# Substitutions in a minibinder against a transposase IS200-like domain-containing protein

Target sequence: MSNINFGRGYVYSIQYHIVWCVKYRRKVLIDDIEKTLKELLIEISNQNNIKIIEMETDLDHIHILLECSPQHFIPNILKIFKGISARKLFLKHPEIKNKLWNGHLWNPSYFVTTVSEDTEEQIKRYIQTQKER

Starting binder sequence: EPRRLYIEVEIGNDDGDVLFIVRAVAVNSKEAREKLARALRKAASRSGDEDLFRFALKILRRLLR

All structures and binding effects described here are predictions from evaluating computer-built interfaces, not measurements.

## 1. F55M/R62E

Both substitutions lay in the binder's second helix. F55 had packed against the target's V19, C21, R25 and H61, while R62 had no lasting contact with the target.

The variant was predicted to bind about as tightly as the starting design, which remained the best design so far. M55 touched only H61, E62 lay against the target's Y126, and the binder shifted its pose. New contacts around the target's P108, S109 and Y110 may have compensated for the loss of the broad aromatic ring.

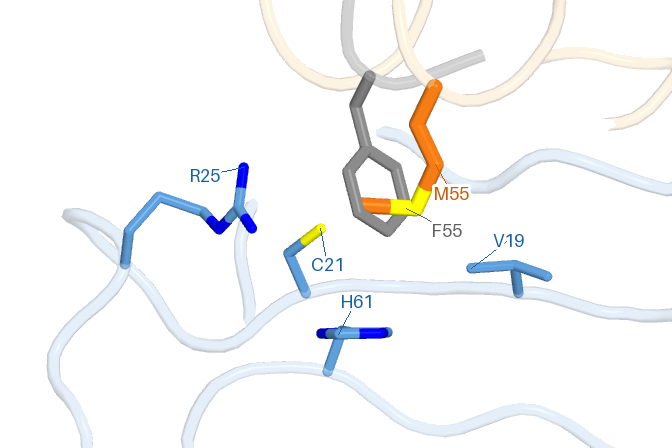
F55M beside the target's V19, C21, R25 and H61, with the old side chain in gray, the new one in orange and target residues in blue. These views use one predicted model apiece and draw its polar contacts as dashes; the text follows the consensus of the predictions, so the two can differ.

## 2. E8D

E8, in the binder's first strand, had formed a backbone-to-backbone hydrogen bond with the target's T114. Aspartate kept the negative charge on a side chain one carbon shorter.

This variant came out ahead in the prediction and became the best design so far. D8 retained the strand pairing, added hydrogen bonds from its backbone to T113 and T114, and packed against T114. The binder's L63 also reached the target's I123. The shorter side chain probably let the two strands settle together more closely.

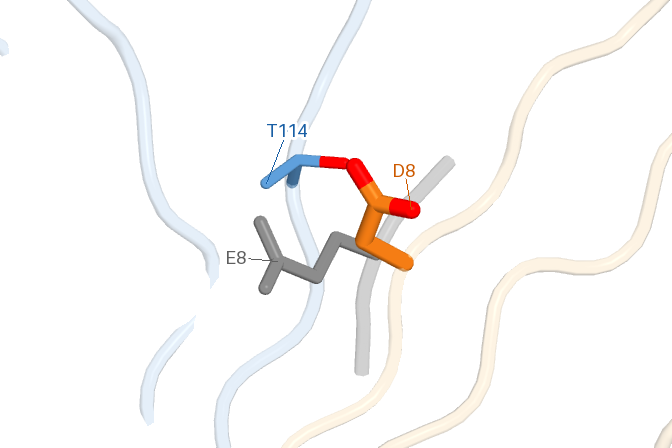
E8D next to the target's T114.

## 3. I11F

Farther along the same binder strand, I11 had rested against the target's F111. The substitution exchanged a branched aliphatic side chain for an aromatic ring.

The change was predicted to be severely damaging and was discarded. No reliable binding pose emerged, so there were no new contacts to interpret. Phenylalanine may have been too bulky for a spot that the binder's V9, A56, I59 and L60 also crowded around, all touching F111.

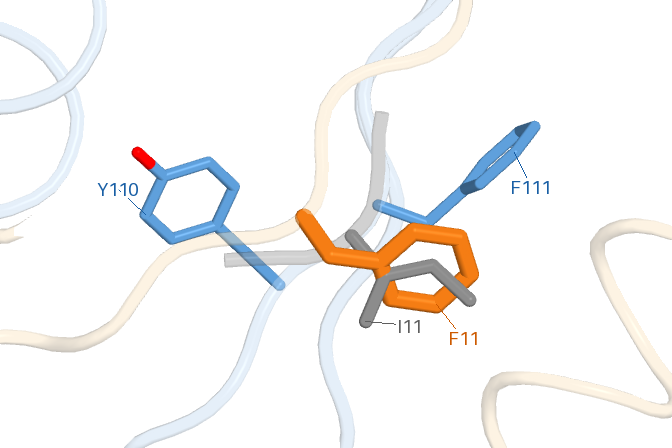
I11F with the target's Y110 and F111.

## 4. A56K/L60V

A56 and L60, a turn apart on the binder's second helix, had both packed against the target's F111.

The pair was far inferior by the score and was not kept. The variant could not be placed on the target with confidence. Lysine would bring a long, charged side chain into a hydrophobic cluster, while valine has less reach than leucine and suits helices less well. Either could have been responsible.

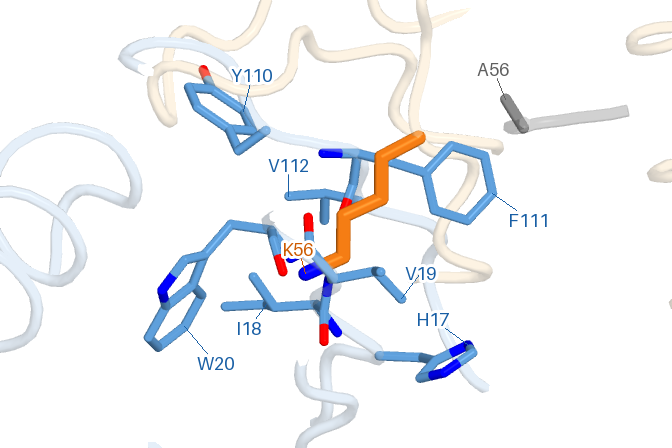
A56K, with the variant laid onto the earlier design's pose, near the target's H17, V19, W20, Y110 and F111.

## 5. I7F

I7, in the loop just before the binder's first strand, had only grazed the target's T113 and T114.

With phenylalanine there, the binder was predicted to bind more weakly, so isoleucine stayed. The ring brushed the same threonines and the target's T119 without packing firmly on any. The added bulk apparently found nothing to fill, although such faint contacts did not explain the decline.

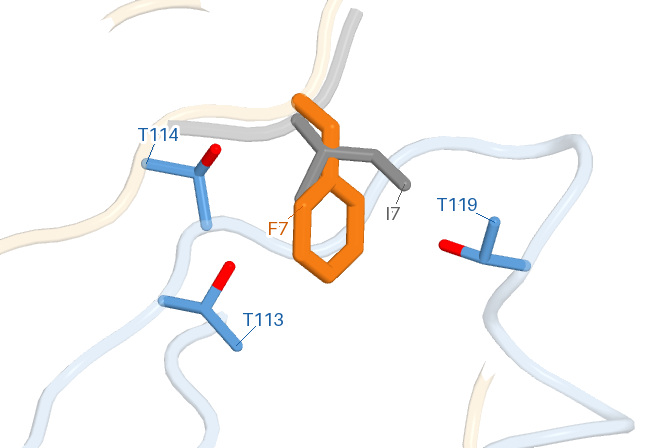
I7F alongside the target's T113, T114 and T119.

## 6. R3Y/S29H

These substitutions fell in binder loops. R3 had formed a salt bridge with the target's D118, and S29 had made glancing contact with the target's Q122.

The variant came out behind in the prediction and was set aside. Y3 packed against D118, and H29 donated or accepted a hydrogen bond with Q122. A neutral tyrosine may have been a poorer partner than arginine for the acidic D118, but the two effects could not be separated.

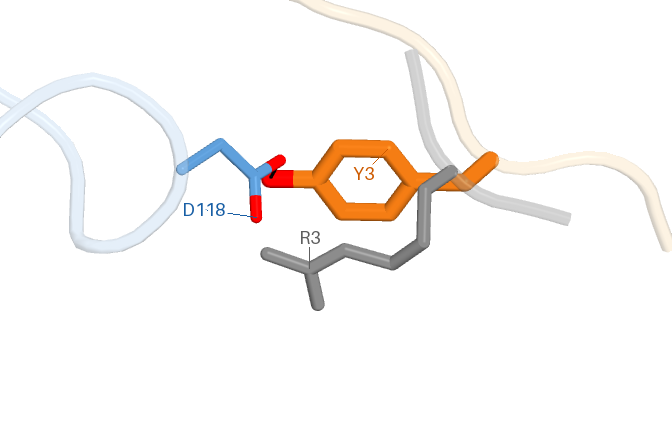
R3Y beside the target's D118.

## 7. N13T/A24K

N13, at the end of the binder's first strand, had lightly touched the target's P108, S109 and Y110. A24, in a binder loop, had no consistent target contact.

Together the substitutions were predicted to be advantageous, and they joined E8D in the best design so far. T13 still made only light contacts, now including the target's P75, and K24 did not engage the target. Elsewhere, the binder's D49 gained a hydrogen bond to the target's S109 and its L52 reached Y110, while the salt bridge from R3 to D118 was lost. The benefit therefore seemed indirect. Threonine's preference for strands may have helped, but neither substitution was tested alone.

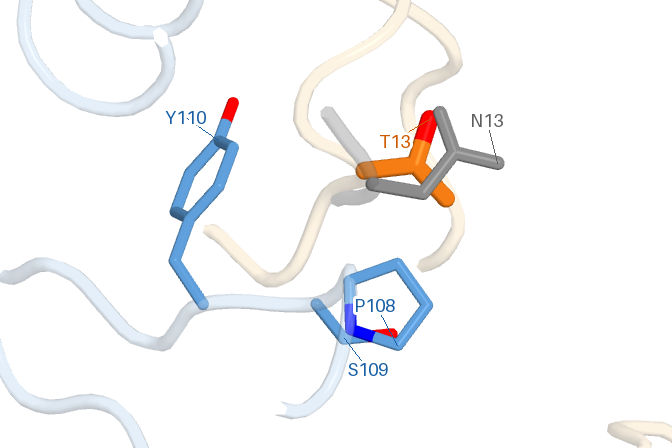
N13T near the target's P108, S109 and Y110.

## 8. I7V/V25I

One binder loop residue lost a methyl group and another gained one. I7 had skimmed the target's T113 and T114, while V25 had no regular contact with the target.

Much weaker binding was predicted, and the variant was dropped. V7 grazed only T114, and I25 did not engage the target. In the binder's second helix, L63 gained the target's T119, but I59 lost H63 and L60 lost F111. Altered packing within the binder might have moved this helix, though the contacts alone did not account for so large an effect.

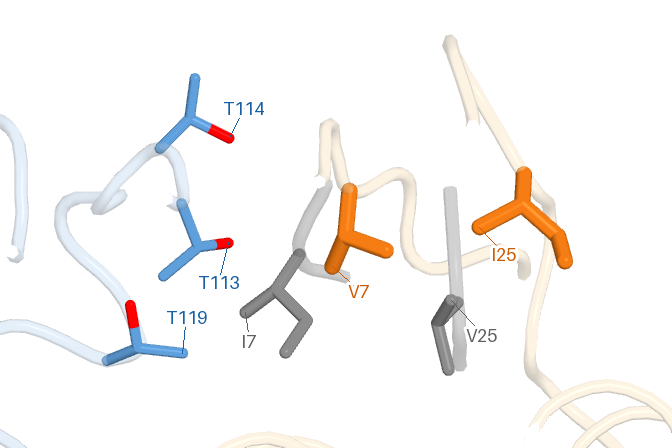
I7V and V25I, shown with the target's T113, T114 and T119.

## 9. G12A

G12, in the binder's first strand, had paired through its backbone with the target's Y110. Alanine added a methyl group where there had been no side chain.

The variant was inferior by the score, and glycine was retained. A12 kept the backbone hydrogen bond and packed against Y110, but the binder's E10 stopped packing on that tyrosine. The methyl group may have displaced an existing contact instead of filling empty space.

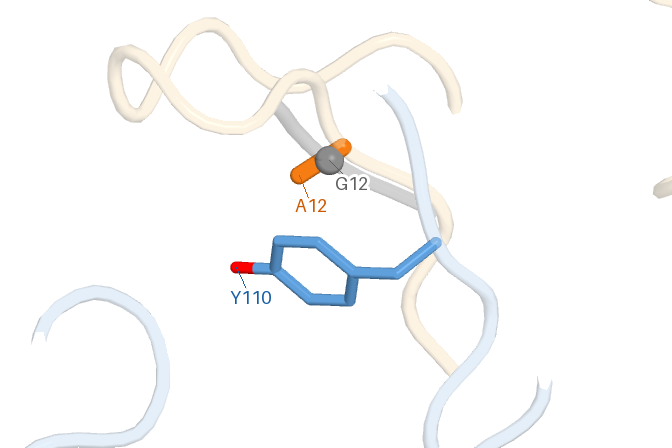
G12A against the target's Y110.

## 10. L5V/G12A

Here G12A was combined with a substitution in the binder's N-terminal loop. L5 had packed against the target's D118, and G12 had hydrogen-bonded to the backbone of the target's Y110.

The combination was predicted to be tolerated, with no clear gain, so the best design so far was unchanged. V5 still touched D118, and A12 again packed on Y110 at the expense of the binder's E10. The binder's I59 and L60 lost the target's H63 and F111, respectively. Since G12A alone had fallen behind, L5V appeared to offset it, for reasons the contacts did not reveal.

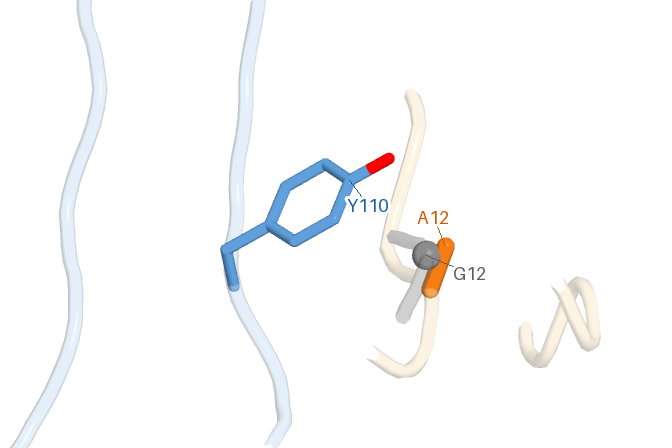
The G12A substitution of this variant beside the target's Y110.

## 11. I11M/L52V

I11, on the binder's strand, had packed against the target's F111. L52, on its second helix, had packed against the target's S109 and Y110.

This variant came out far behind in the prediction and went no further. M11 still touched F111, and V52 touched S109, Y110 and F111, but the binder's E10 and L60 lost their packing on Y110 and F111, respectively. A flexible methionine and a shorter valine could have loosened the cluster even while both stayed in contact with the target.

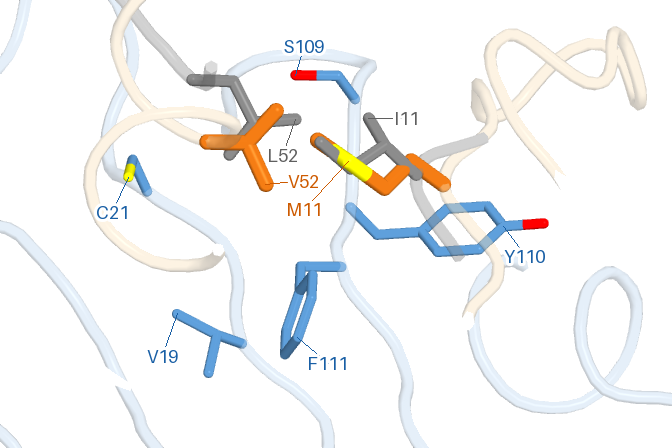
L52V and I11M among the target's V19, C21, S109, Y110 and F111.

## 12. D49G/L63F

D49, in the loop before the binder's second helix, had hydrogen-bonded to the target's S109. L63, near the far end of that helix, had packed against the target's Q122 and I123 and made a hydrogen bond from its backbone to Q122.

The prediction was for much weaker binding, and neither substitution was adopted. No dependable pose was found. Glycine removed a hydrogen-bonding side chain and probably loosened the loop, while phenylalanine may have crowded the target's helix. Both ends of the binder helix could thus have been disturbed.

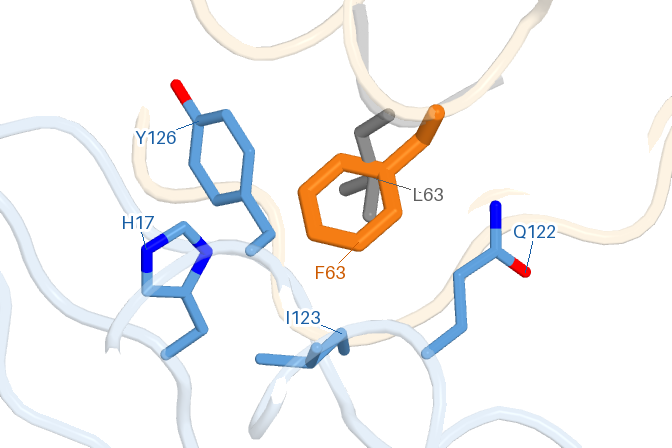
L63F, with the variant superimposed on the earlier design's pose, near the target's H17, Q122, I123 and Y126.

## 13. E10L/I11A

In the binder's first strand, E10 had packed on and hydrogen-bonded to the target's Y110 while pairing with the backbone of V112. Its neighbor I11 had packed against the target's F111.

These substitutions were predicted to be highly damaging and were rejected. L10 kept the backbone pairing and packed against the target's I74 and Y110, but its side chain could not form a hydrogen bond. A11 lost F111 and merely brushed Y110. The extra hydrophobic contact probably could not repay a lost polar bond and a gap beside F111.

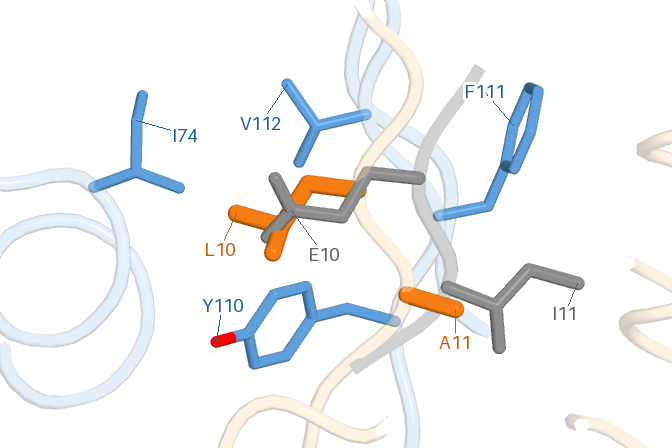
E10L and I11A with the target's I74, Y110, F111 and V112.

## 14. I11T/L52M

The binder's I11, which had rested on the target's F111, became a smaller, polar threonine. Its L52, which had lain against the target's S109 and Y110, became methionine.

By the score, the variant was greatly inferior, and it was not carried forward. M52 spread across the target's W20, C21, S109, Y110 and F111. However, T11 only grazed Y110 and F111, and the binder's L60 lost F111. Weakened packing around position 11 plausibly outweighed anything gained from methionine's reach.

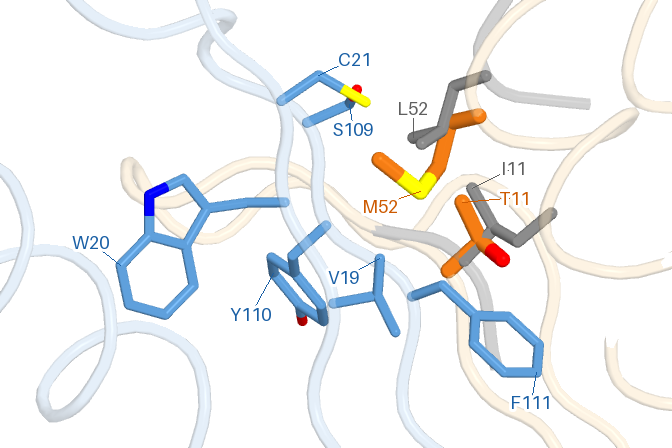
L52M and I11T amid the target's V19, W20, C21, S109, Y110 and F111.

## 15. I7S/A56V

The binder's loop residue I7 had made slight contact with the target's T113 and T114. A56, in its second helix, had packed against the target's F111.

The variant was predicted to bind far more weakly and was abandoned. S7 hydrogen-bonded to both the backbone and side chain of T114, V56 still touched F111, and the binder's L63 gained the target's Y126. These contacts did not explain the outcome. Valine may have been too large for position 56, or isoleucine may have supported the binder's own fold, which would fit the setbacks with I7F and I7V/V25I.

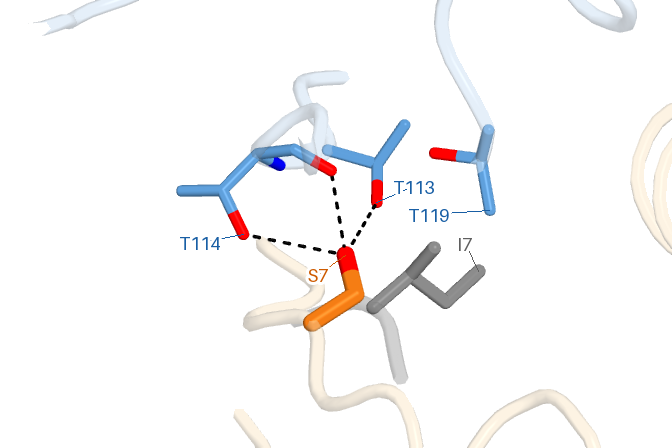
I7S next to the target's T113, T114 and T119.

## 16. D51S

D51, near the start of the binder's second helix, had been in marginal contact with the target's R25.

Serine came out far behind in the prediction, so aspartate remained. S51 packed against R25, while the binder's L60 lost the target's F111. Although no salt bridge had been seen, the negative charge may have attracted R25 from a distance or stabilized the beginning of the helix, where acidic residues are often favorable.

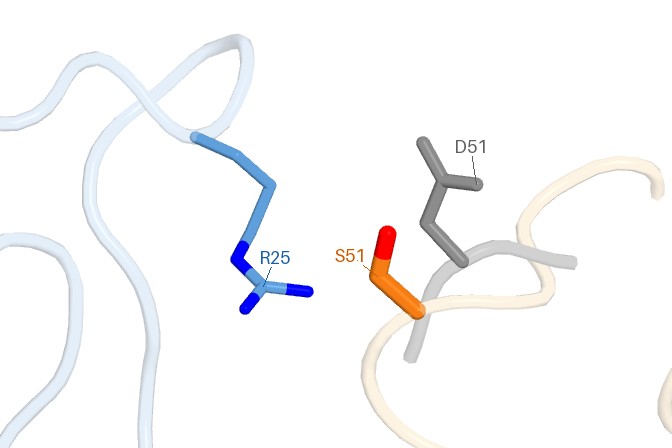
D51S beside the target's R25.

## 17. R4N/I11M

R4, in the binder's N-terminal loop, had just reached the target's D118. I11, in its first strand, had packed against the target's F111.

The pair was predicted to bind more weakly and was not retained. N4 had no persistent target contact. M11 stayed on F111, but the binder's L60 lost it, as in the earlier variant containing I11M. This suggested that methionine supported the cluster less well than isoleucine, although R4N could also have contributed.

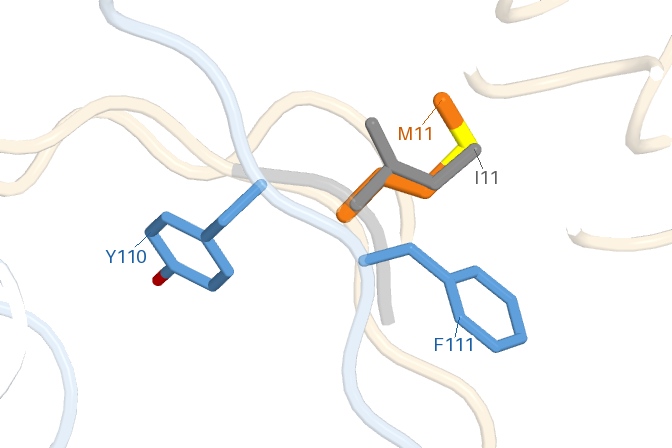
I11M with the target's Y110 and F111.

## 18. R4L/L52F

The binder's R4, which had grazed the target's D118, became leucine. Its helical L52, which had packed against the target's S109 and Y110, became phenylalanine.

This variant was predicted to bind much more tightly and became the best design so far. L4 made no sustained target contact. F52 kept S109 and Y110 and added the target's C21 and F111, while the binder's L63 gained Y126. A broad, rigid ring plausibly filled the space between these target strands, with I11 still in place to support the cluster. That made L52F the likelier source of the gain, though it was not separated from R4L.

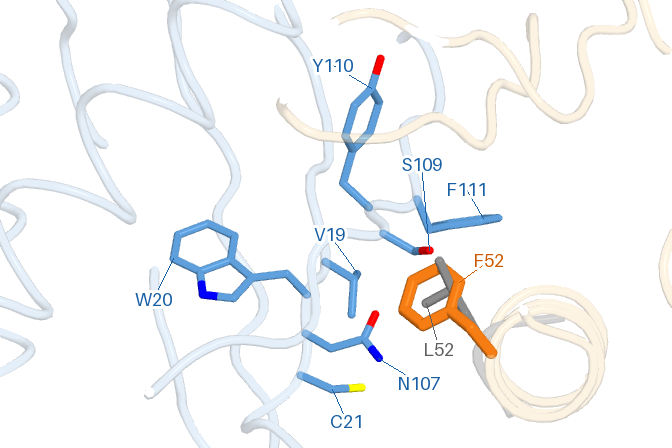
L52F among the target's V19, W20, C21, N107, S109, Y110 and F111.

## What the target wants from a binder

The best design overall carried R4L, E8D, N13T, A24K and L52F. It had a confidently modelled interface and was predicted to bind far more tightly than the starting design.

Final binder sequence: EPRLLYIDVEIGTDDGDVLFIVRKVAVNSKEAREKLARALRKAASRSGDEDFFRFALKILRRLLR

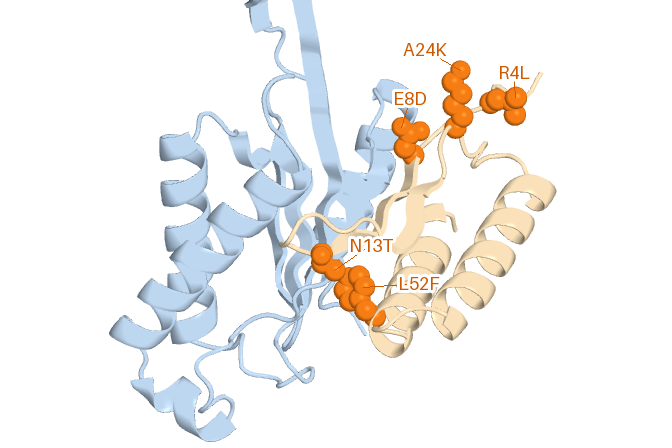
The final complex, with the target in pale blue, the binder in pale orange and side chains that differ from the start as orange spheres.

The predictions favored a binder strand paired along the target's Y110, V112 and T114 through the backbones of G12, E10 and D8. Position 8 preferred aspartate to glutamate. The side chain of E10 both packed on and hydrogen-bonded to Y110, and glycine was the safer choice at position 12.

They also favored a closely fitted hydrophobic cluster around the target's F111, formed by the binder's V9, I11, F52, A56, I59 and L60. Every variant that replaced I11 fell behind, as did both that enlarged A56, though most carried another substitution. The best design had an aromatic ring at position 52. Along the same helix, F55 covered the target's V19, C21, R25 and H61, although a variant with methionine there was tolerated, and L63 packed against I123 and Y126.

At the edges, the final model paired the binder's R3 with the target's D118, D14 with K82, and D49 with N107 and S109. The predictions supported keeping I7 and the acidic D51, even though both had seemed peripheral. They argued against crowding, hollowing out or adding polar groups to the F111 cluster, and against judging a substitution only by the contacts it added.